# Editing a nanobody against a DUF5615 domain-containing protein

The target is a DUF5615 domain-containing protein from the Microgenomates group.

Target sequence: MSKKLKFIADESLEYSIVLWLRKLNYDVIAIAEDFPSLEDERVLEKATQETRIIITNDKDFGDLIFLKQLPHKGVVLLRFRTEVVKTKIKFLKSFLKNYSNKIINKFTVIDESKIRIRKSEDS

Starting nanobody, numbered sequentially along the chain: QVQLVESGGGSVQAGGSLRLSCAASGYIENIAIMAWFRQAPGKGDERVAVIWTRSGFTNYADSVKGRFTISQDNAKNTVYLQMNSLKPEDTALYYCASFFPSRGSPRSVNWGQGTQVTVSS

Here is the predicted structure of the unmutated complex.
């Protein structure tokens, strides 16, 4: 039985990406739905408590993980130059197919050209 | 501004216990997270324990899990680190940090100066 990752999407993530992930049967909490304006530290707390990977467009999560060294269960930071959601989904589809078992407890940055996965301190 | 003052450090034999305190004063109303870090000789900083102050949720480094406990006393604006079953590897400068919510201010961290813990065999 294949495992499905659990995500938490902060308010920076396009809602149509949340819907697309749910169509693929991922368990996704969207901050915009249930916890509007929740602070990034609280998003991180909830993600850590519930063992969820944060998916976000907000580069400030890098500061929380590397500068502040706060615990996490995985972060996927989208750094696409395009604002076109259809294009982001195209890259995300390939990414999840190939990397879904490599991103737990990692800080991952994805853009149009590359995927960078960084180990952080124990979470 | 926030001032953090650590206390309770000292020397102890392996297997012993110490309790560290971190007293916070000044502008403390919106502190979201308190943490203990340590720096051992010749090593980088290690996050030891974290507490989200409103919920009481805690997280620990694997190296101390089961031996160290972070706790808070909100009436005294103080966070504690109870360190049990101490090992020589726990020898370090221990310091606390306070974190404000990062919205609008990514430099919302305040650091204490630290208290030395020395564990001998």
């Amino acid at each position: 039985m294949s495992k499905k990752l659990k995500f938490i999407a902060d308010e920076s993530l396009e809602y149509s990406i949340v819907l697309w992930l749910r169509k693929l049967n991922y368990d996704v909490i969207a901050i915009a739905e249930d916890f509007p304006s929740l602070e990034d530290e609280r998003v991180l707390e909830k993600a850590t408590q519930e063992t969820r990977i944060i998916i976000t467009n907000d580069k400030d999560f890098g500061d929380l993980i590397f500068l502040k060294q706060l615990p996490h269960k995985g972060v996927v930071l989208l750094r696409f130059r395009t604002e076109v959601v259809k294009t982001k989904i195209k890259f995300l589809k390939s990414f999840l197919k190939n990397y879904s078992n490599k991103i737990i407890n990692k800080f991952t940055v994805i853009d149009e050209s590359k995927i960078r996965i960084r180990k952080s301190e124990d979470s | 501004q926030v001032q953090l003052v650590e206390s309770g450090g000292g020397s102890v034999q392996a297997g012993g216990s110490l309790r560290l305190s971190c007293a916070a004063s000044g502008y403390i109303e919106n502190i979201a997270i308190m943490a203990w870090f340590r720096q051992a000789p010749g090593k980088g900083d290690e996050r030891v324990a974290v507490i989200w102050t409103r919920s009481g949720f805690t997280n620990y480094a694997d190296s101390v899990k089961g031996r160290f406990t972070i706790s808070q006393d909100n009436a005294k604006n103080t966070v504690y680190l109870q360190m049990n079953s101490l090992k020589p590897e726990d020898t370090a400068l221990y310091y606390c940090a306070s974190f404000f919510p990062s919205r609008g201010s990514p430099r919302s961290v305040n650091w204490g100066q630290g208290t030395q813990v020395t564990v001998s065999s």

Every structure and binding outcome here was predicted, and none was measured.

## 1. Arg54 to Ser

In the starting design, the initial reference, CDR2 residue Arg54 lay near the target's like-charged Arg42. With serine there, computed binding held steady, and the reference stayed. Ser54 only grazed Arg42, so removing this apparent repulsion brought no evident benefit.

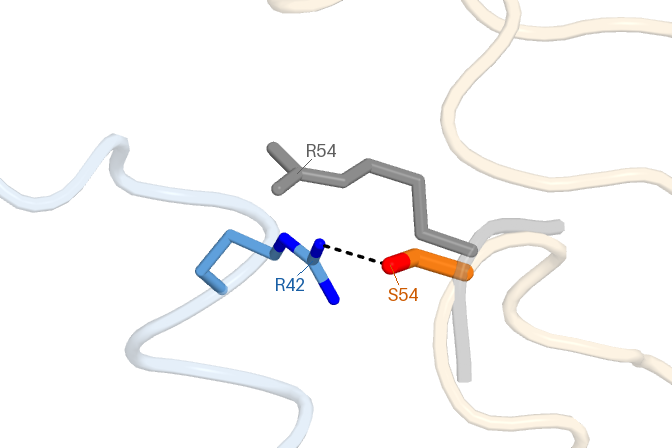
Arg54 to Ser beside target Arg42, with the old side chain gray, the new one orange and target residues blue. These views use one predicted model apiece and draw its polar contacts as dashes; the text follows the consensus of the predictions, so the two can differ.

## 2. Arg54 to Tyr, Arg103 to Leu

Besides replacing Arg54, this mutant changed CDR3 residue Arg103, which brushed target Ser37. Predicted affinity decreased, and both edits were dropped. No reliable pose emerged to show which was responsible.

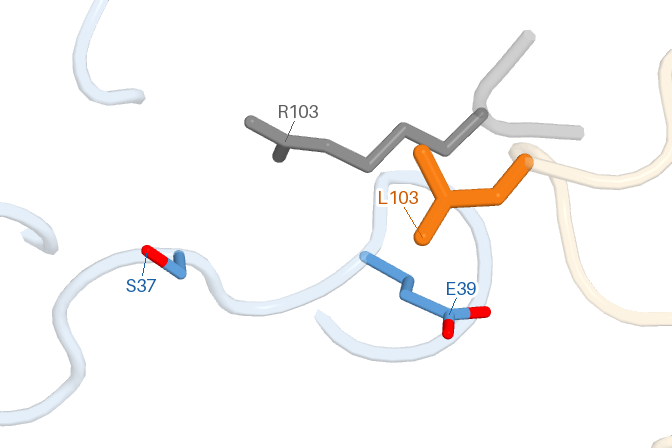
Arg103 to Leu near target Ser37 and Glu39.

## 3. Trp52 to Phe, Arg103 to Lys

CDR2 residue Trp52 hydrogen-bonded to the target's Glu41 backbone and packed against its Glu45 and Pro71, while Arg103 skimmed its Ser37. The pair was predicted to strengthen binding, and this mutant became the reference.

The pose shifted. Phe52 lay against target Glu41, Leu44, Glu45 and Pro71, and Lys103 hydrogen-bonded to the target's Leu38 backbone. The smaller ring may have seated better, though neither edit was tested alone.

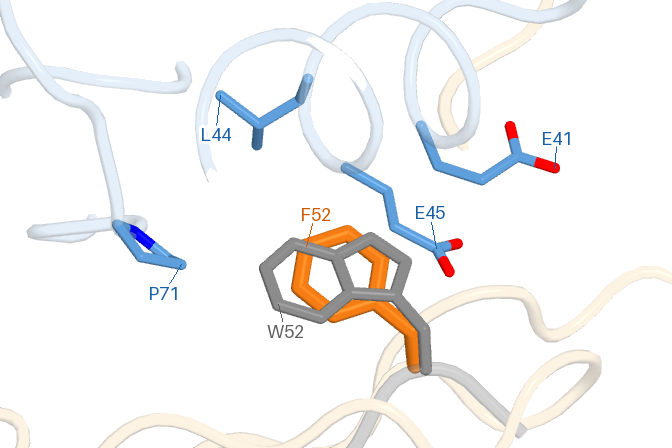
Trp52 to Phe among target Glu41, Leu44, Glu45 and Pro71.

## 4. Phe52 to Tyr, Ser102 to Arg

Phe52 occupied the target patch around Leu44 and Pro71, while CDR3 residue Ser102 lightly touched target Asp40. Computed binding went down sharply, so the reference stood. The pose was uncertain, and either the added hydroxyl or the bulky arginine could have been hard to accommodate.

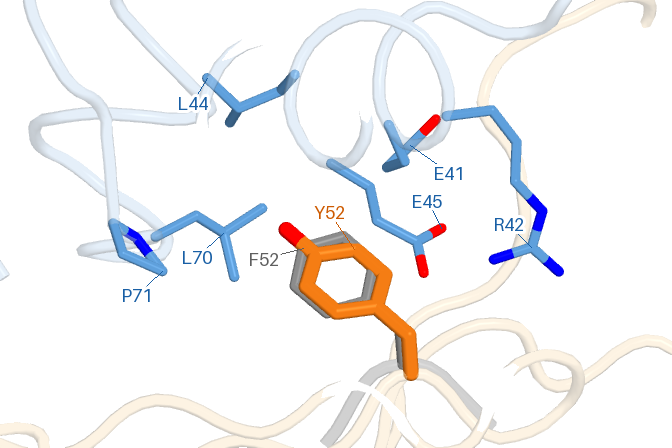
Phe52 to Tyr with target Glu41, Arg42, Leu44, Glu45, Leu70 and Pro71.

## 5. Phe57 to Ser, Ser102 to Thr

Phe57 in CDR2 rested on target Glu45, Thr48 and Gln49, and Ser102 grazed target Asp40. The mutant ranked far worse and was discarded.

Ser57 hydrogen-bonded to Glu45 and Gln49 but no longer packed on Thr48 or Gln49. Thr102 still grazed Asp40, and binder Pro101 lost its packing on target Glu41. Exposed hydrogen bonds may have been a poor exchange for nonpolar contact, although the threonine could also have contributed.

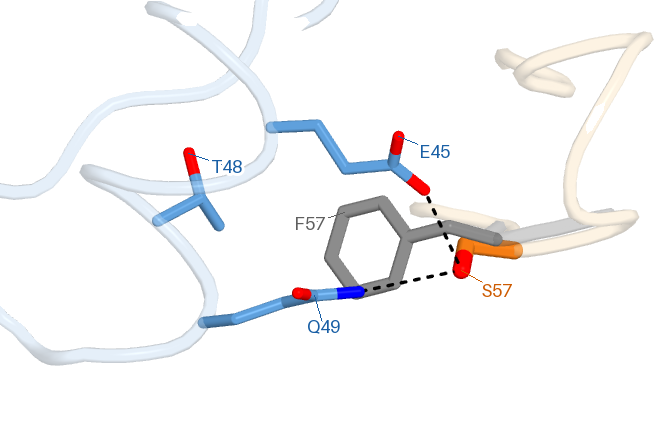
Phe57 to Ser beside target Glu45, Thr48 and Gln49.

## 6. Phe52 to Glu

This edit replaced the ring that touched target Glu41, Leu44, Glu45 and Pro71. Predicted affinity decreased steeply, and Phe52 was kept. No dependable pose was found, but a carboxylate would plausibly suit neither the nonpolar residues nor the two glutamates.

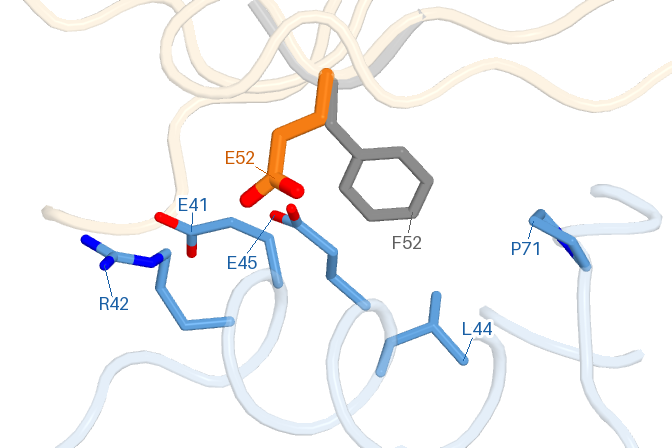
Phe52 to Glu, laid onto the earlier pose, with target Glu41, Arg42, Leu44, Glu45 and Pro71.

## 7. Arg54 to His, Val109 to Trp

In the current reference, Arg54 formed salt bridges with target Glu39 and Glu41, and CDR3 residue Val109 brushed target Leu64 and Lys68. The edits were predicted to diminish binding greatly and were not retained. Without a trustworthy pose, the effects of lost charge and added bulk could not be separated.

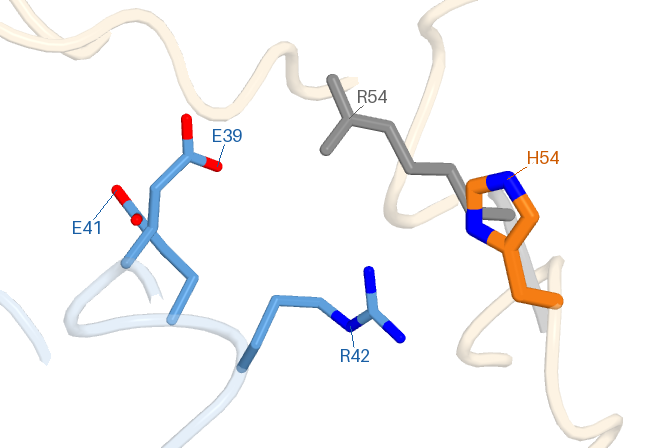
Arg54 to His near target Glu39, Glu41 and Arg42.

## 8. Phe52 to Ala

Here a methyl group replaced the side chain covering target Leu44 and Pro71. Computed binding went far down, leaving the reference unchanged. The model settled on no clear pose; alanine was probably too small to fill the patch.

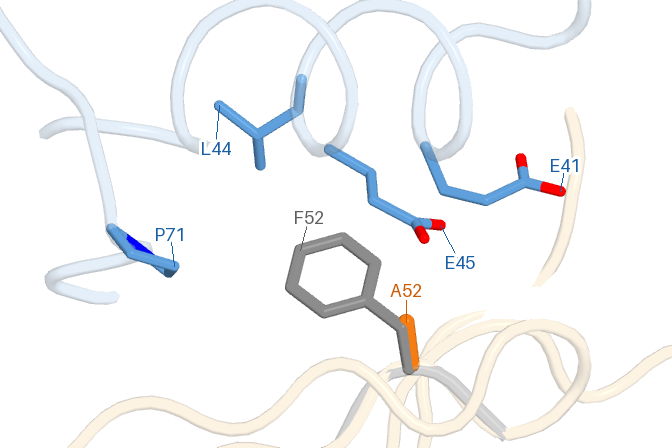
Phe52 to Ala, laid onto the earlier pose, with target Glu41, Leu44, Glu45 and Pro71.

## 9. Phe52 to His

Histidine put a smaller, polar ring where Phe52 had met target Leu44 and Pro71. This mutant ranked much worse and was set aside. Its pose was unresolved, but the result suggested that the site needed a large nonpolar face as well as aromaticity.

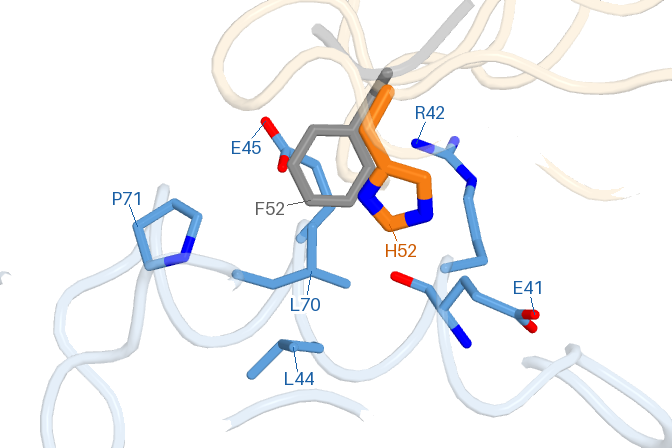
Phe52 to His with target Glu41, Arg42, Leu44, Glu45, Leu70 and Pro71.

## 10. Ala32 to Lys, Lys103 to Ile

Ala32 in CDR1 packed on target Glu41, and Lys103 bonded to the target's Leu38 backbone. Predicted affinity decreased, so neither edit was kept.

Lys32 preserved the packing and added a salt bridge to target Glu39, whereas Ile103 made no stable contact. Losing the hydrogen-bond donor at 103 may have outweighed the new bridge.

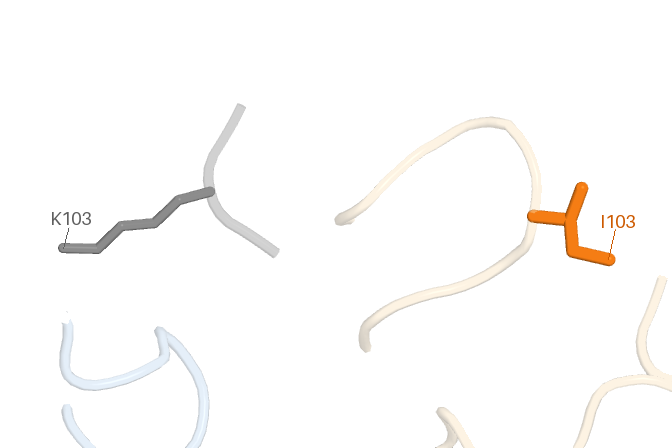
Lys103 to Ile, with the old binder laid onto the new pose and no target residue close enough to draw.

## 11. Ile33 to Asn

CDR1 residue Ile33 sat against target Glu41 and Leu70. The edit was predicted to weaken binding severely, and isoleucine stayed. No convincing pose formed, perhaps because a polar amide was a poor partner for Leu70.

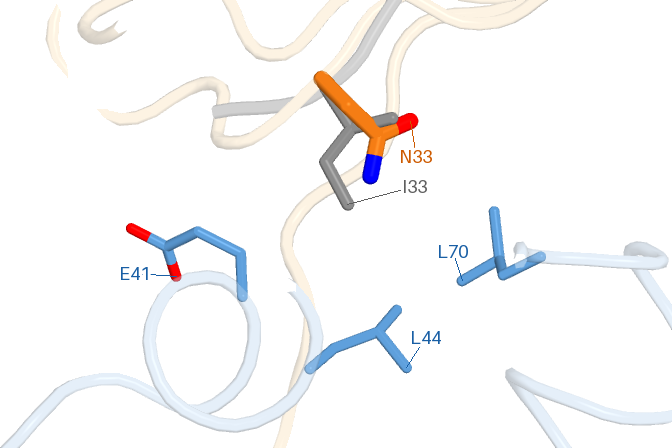
Ile33 to Asn, laid onto the earlier pose, with target Glu41, Leu44 and Leu70.

## 12. Ser55 to Asn, Ser102 to Gly, Arg107 to Lys

Ser55 in CDR2 hydrogen-bonded to target Glu45, and Ser102 skimmed target Asp40. Arg107 in CDR3 formed salt bridges with target Asp40 and Asp58 and packed on target Asp60 and Phe61.

Computed binding went down heavily, and all three edits were dropped. The pose was unreliable. Lysine keeps the charge but lacks arginine's broad, flat bonding group, which is one possible explanation among the three changes.

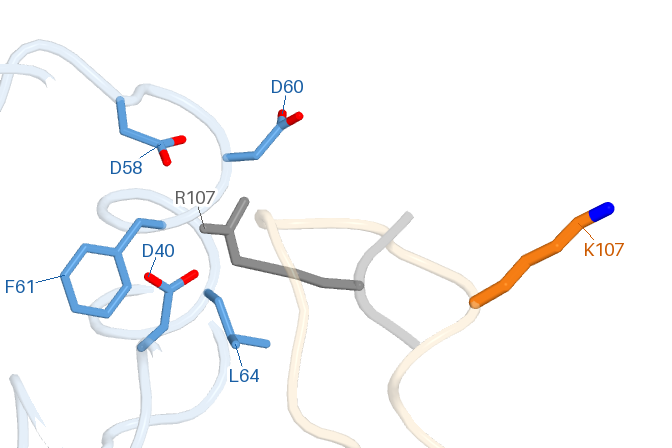
Arg107 to Lys, laid onto the earlier pose, with target Asp40, Asp58, Asp60, Phe61 and Leu64.

## 13. Arg54 to Ser, Phe100 to Glu, Pro101 to Leu

Arg54 bridged to target Glu39 and Glu41. In CDR3, Phe100 had no stable contact and Pro101 packed on Glu41. Together the edits were predicted to boost binding, making this mutant the reference.

Ser54 gave up the salt bridges and Glu100 only brushed Glu41, but Leu101 packed on target Glu39 and Arg42. Binder Ser102 gained hydrogen bonds to Glu41, and binder Ser55 added a backbone bond to target Glu45. Replacing the rigid proline may have let the loop settle, although no mutant isolated that edit.

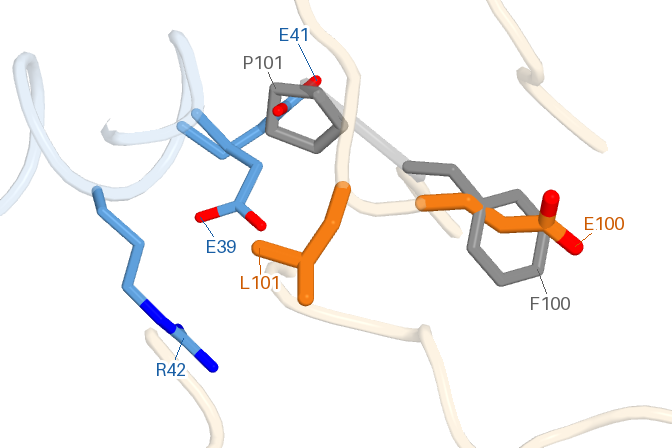
Pro101 to Leu and Phe100 to Glu near target Glu39, Glu41 and Arg42, with the old binder laid onto the new pose.

## 14. Ser54 to Glu, Phe57 to Asp, Phe99 to Tyr

Ser54 grazed target Arg42 and Glu45, Phe57 packed on target Thr48 and Gln49, and CDR3 residue Phe99 lay against target Leu64, Lys68 and Leu70. The mutant ranked far worse, and the reference held. There was no credible pose. Two new carboxylates near a glutamate-rich helix may have been repelled, and the tyrosine could have added to the cost.

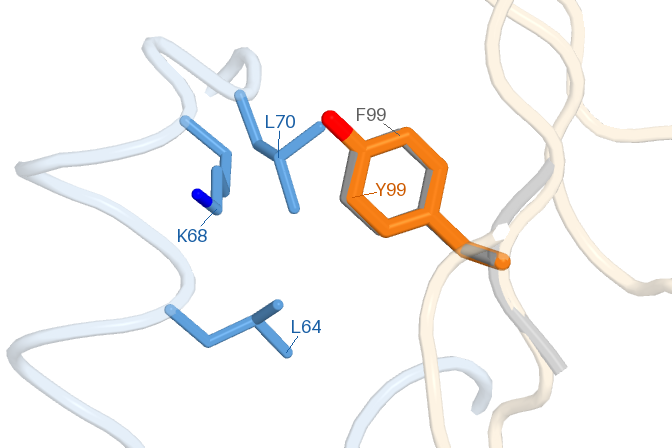
Phe99 to Tyr, laid onto the earlier pose, with target Leu64, Lys68 and Leu70.

## 15. Phe57 to Leu

This edit exchanged the ring on target Thr48 and Gln49 for a branched aliphatic side chain. Computed binding went up, and the mutant became the reference.

Leu57 packed on the same residues, while binder Arg107 lost its packing on target Asp60. These contacts did not explain the gain, though a ring was evidently unnecessary at 57.

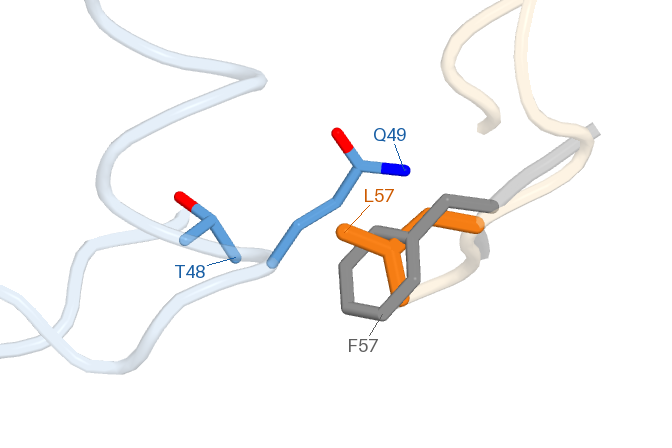
Phe57 to Leu against target Thr48 and Gln49.

## 16. Phe99 to Tyr, Ser105 to Asn

Phe99 packed on target Leu64, Lys68 and Leu70, and Ser105 in CDR3 hydrogen-bonded to target Asp60. Predicted affinity decreased greatly, and neither edit was carried forward.

Tyr99 bonded to the Lys68 backbone but left Leu64, and Asn105 had no lasting contact. Binder framework residues Asp45 and Arg47 also lost backbone bonds to target Gln69. Either edit might have unsettled this side of the interface.

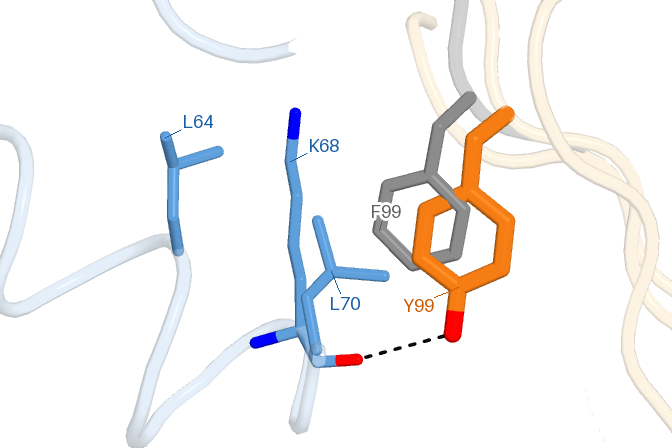
Phe99 to Tyr beside target Leu64, Lys68 and Leu70.

## 17. Ile28 to Thr, Glu29 to Ser, Ser108 to Asn

Neither Ile28 and Glu29 in CDR1 nor Ser108 in CDR3 touched the target consistently. The mutant ranked about level with the reference, which was retained. The replacements made no stable contacts either, probably explaining the indifference.

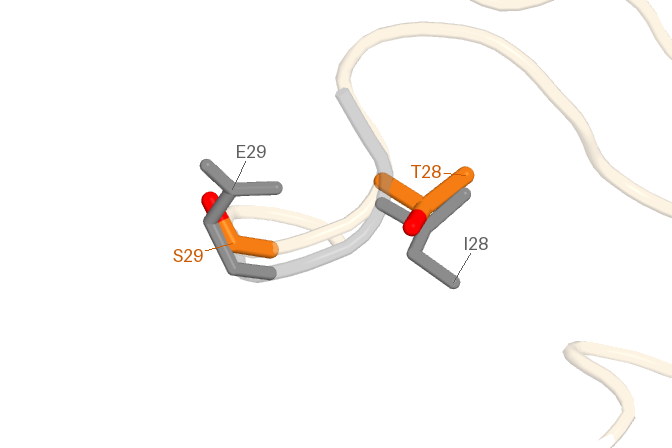
Ile28 to Thr and Glu29 to Ser, with no target residue close enough to draw.

## 18. Ile28 to Thr

Ile28, which had no regular target partner, was now edited alone. Predicted affinity was essentially unchanged, and the reference stayed. Thr28 likewise remained out of steady contact.

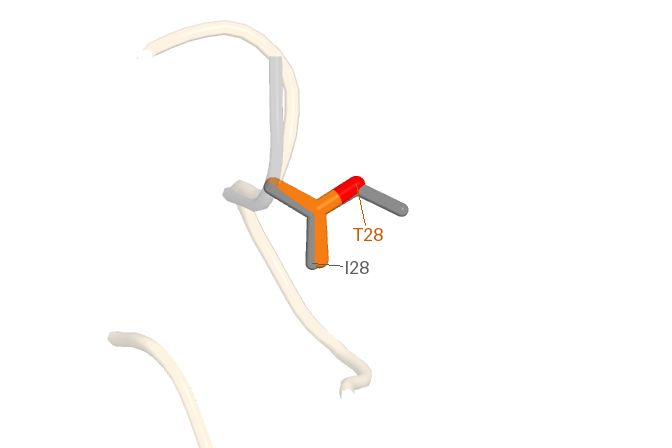
Ile28 to Thr, with no target residue close enough to draw.

## What the predictions favored

The best design was mutant 15, which ranked far better than the start and had a confidently predicted interface. It carried Trp52 to Phe, Arg54 to Ser, Phe57 to Leu, Phe100 to Glu, Pro101 to Leu and Arg103 to Lys.

Final nanobody: QVQLVESGGGSVQAGGSLRLSCAASGYIENIAIMAWFRQAPGKGDERVAVIFTSSGLTNYADSVKGRFTISQDNAKNTVYLQMNSLKPEDTALYYCASFELSKGSPRSVNWGQGTQVTVSS

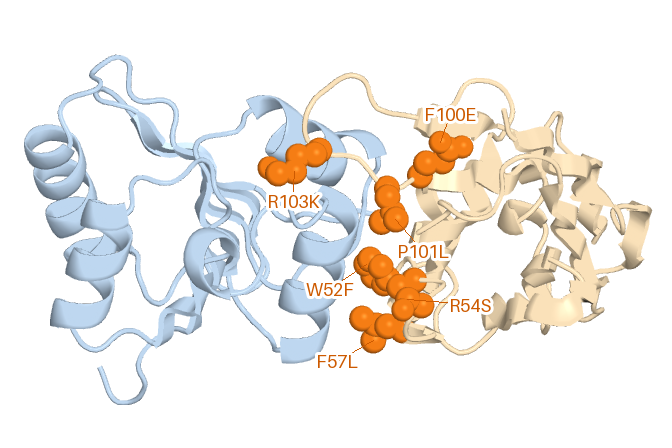
The final complex, with the target pale blue, the binder pale orange and side chains that differ from the start as orange spheres.

The predictions favored nonpolar side chains at the main packing sites. Binder Phe52 covered target Leu44, Glu45 and Pro71, binder Ile33 met target Glu41 and Leu70, and binder Leu57 rested on target Thr48 and Gln49. Single edits supported all three choices. Binder Phe99, against target Leu64, Lys68 and Leu70, and binder Leu101, against target Glu39 and Arg42, were varied only in combinations.

The target's acidic residues were matched by small hydroxyls and positive charges. Binder Ser55, Ser102 and Ser105 bonded to target Glu45, Glu41 and Asp60, respectively, while binder Lys103 and Arg107 formed salt bridges with target Glu11 and Asp40. These preferences also rested on combined edits.

The predictions argued against small or polar residues at binder position 52, against asparagine at 33 and, less directly, against added negative charge in CDR2 or tyrosine at 99. A new hydrogen bond or salt bridge was no assurance of better computed binding when established contacts were lost along with it.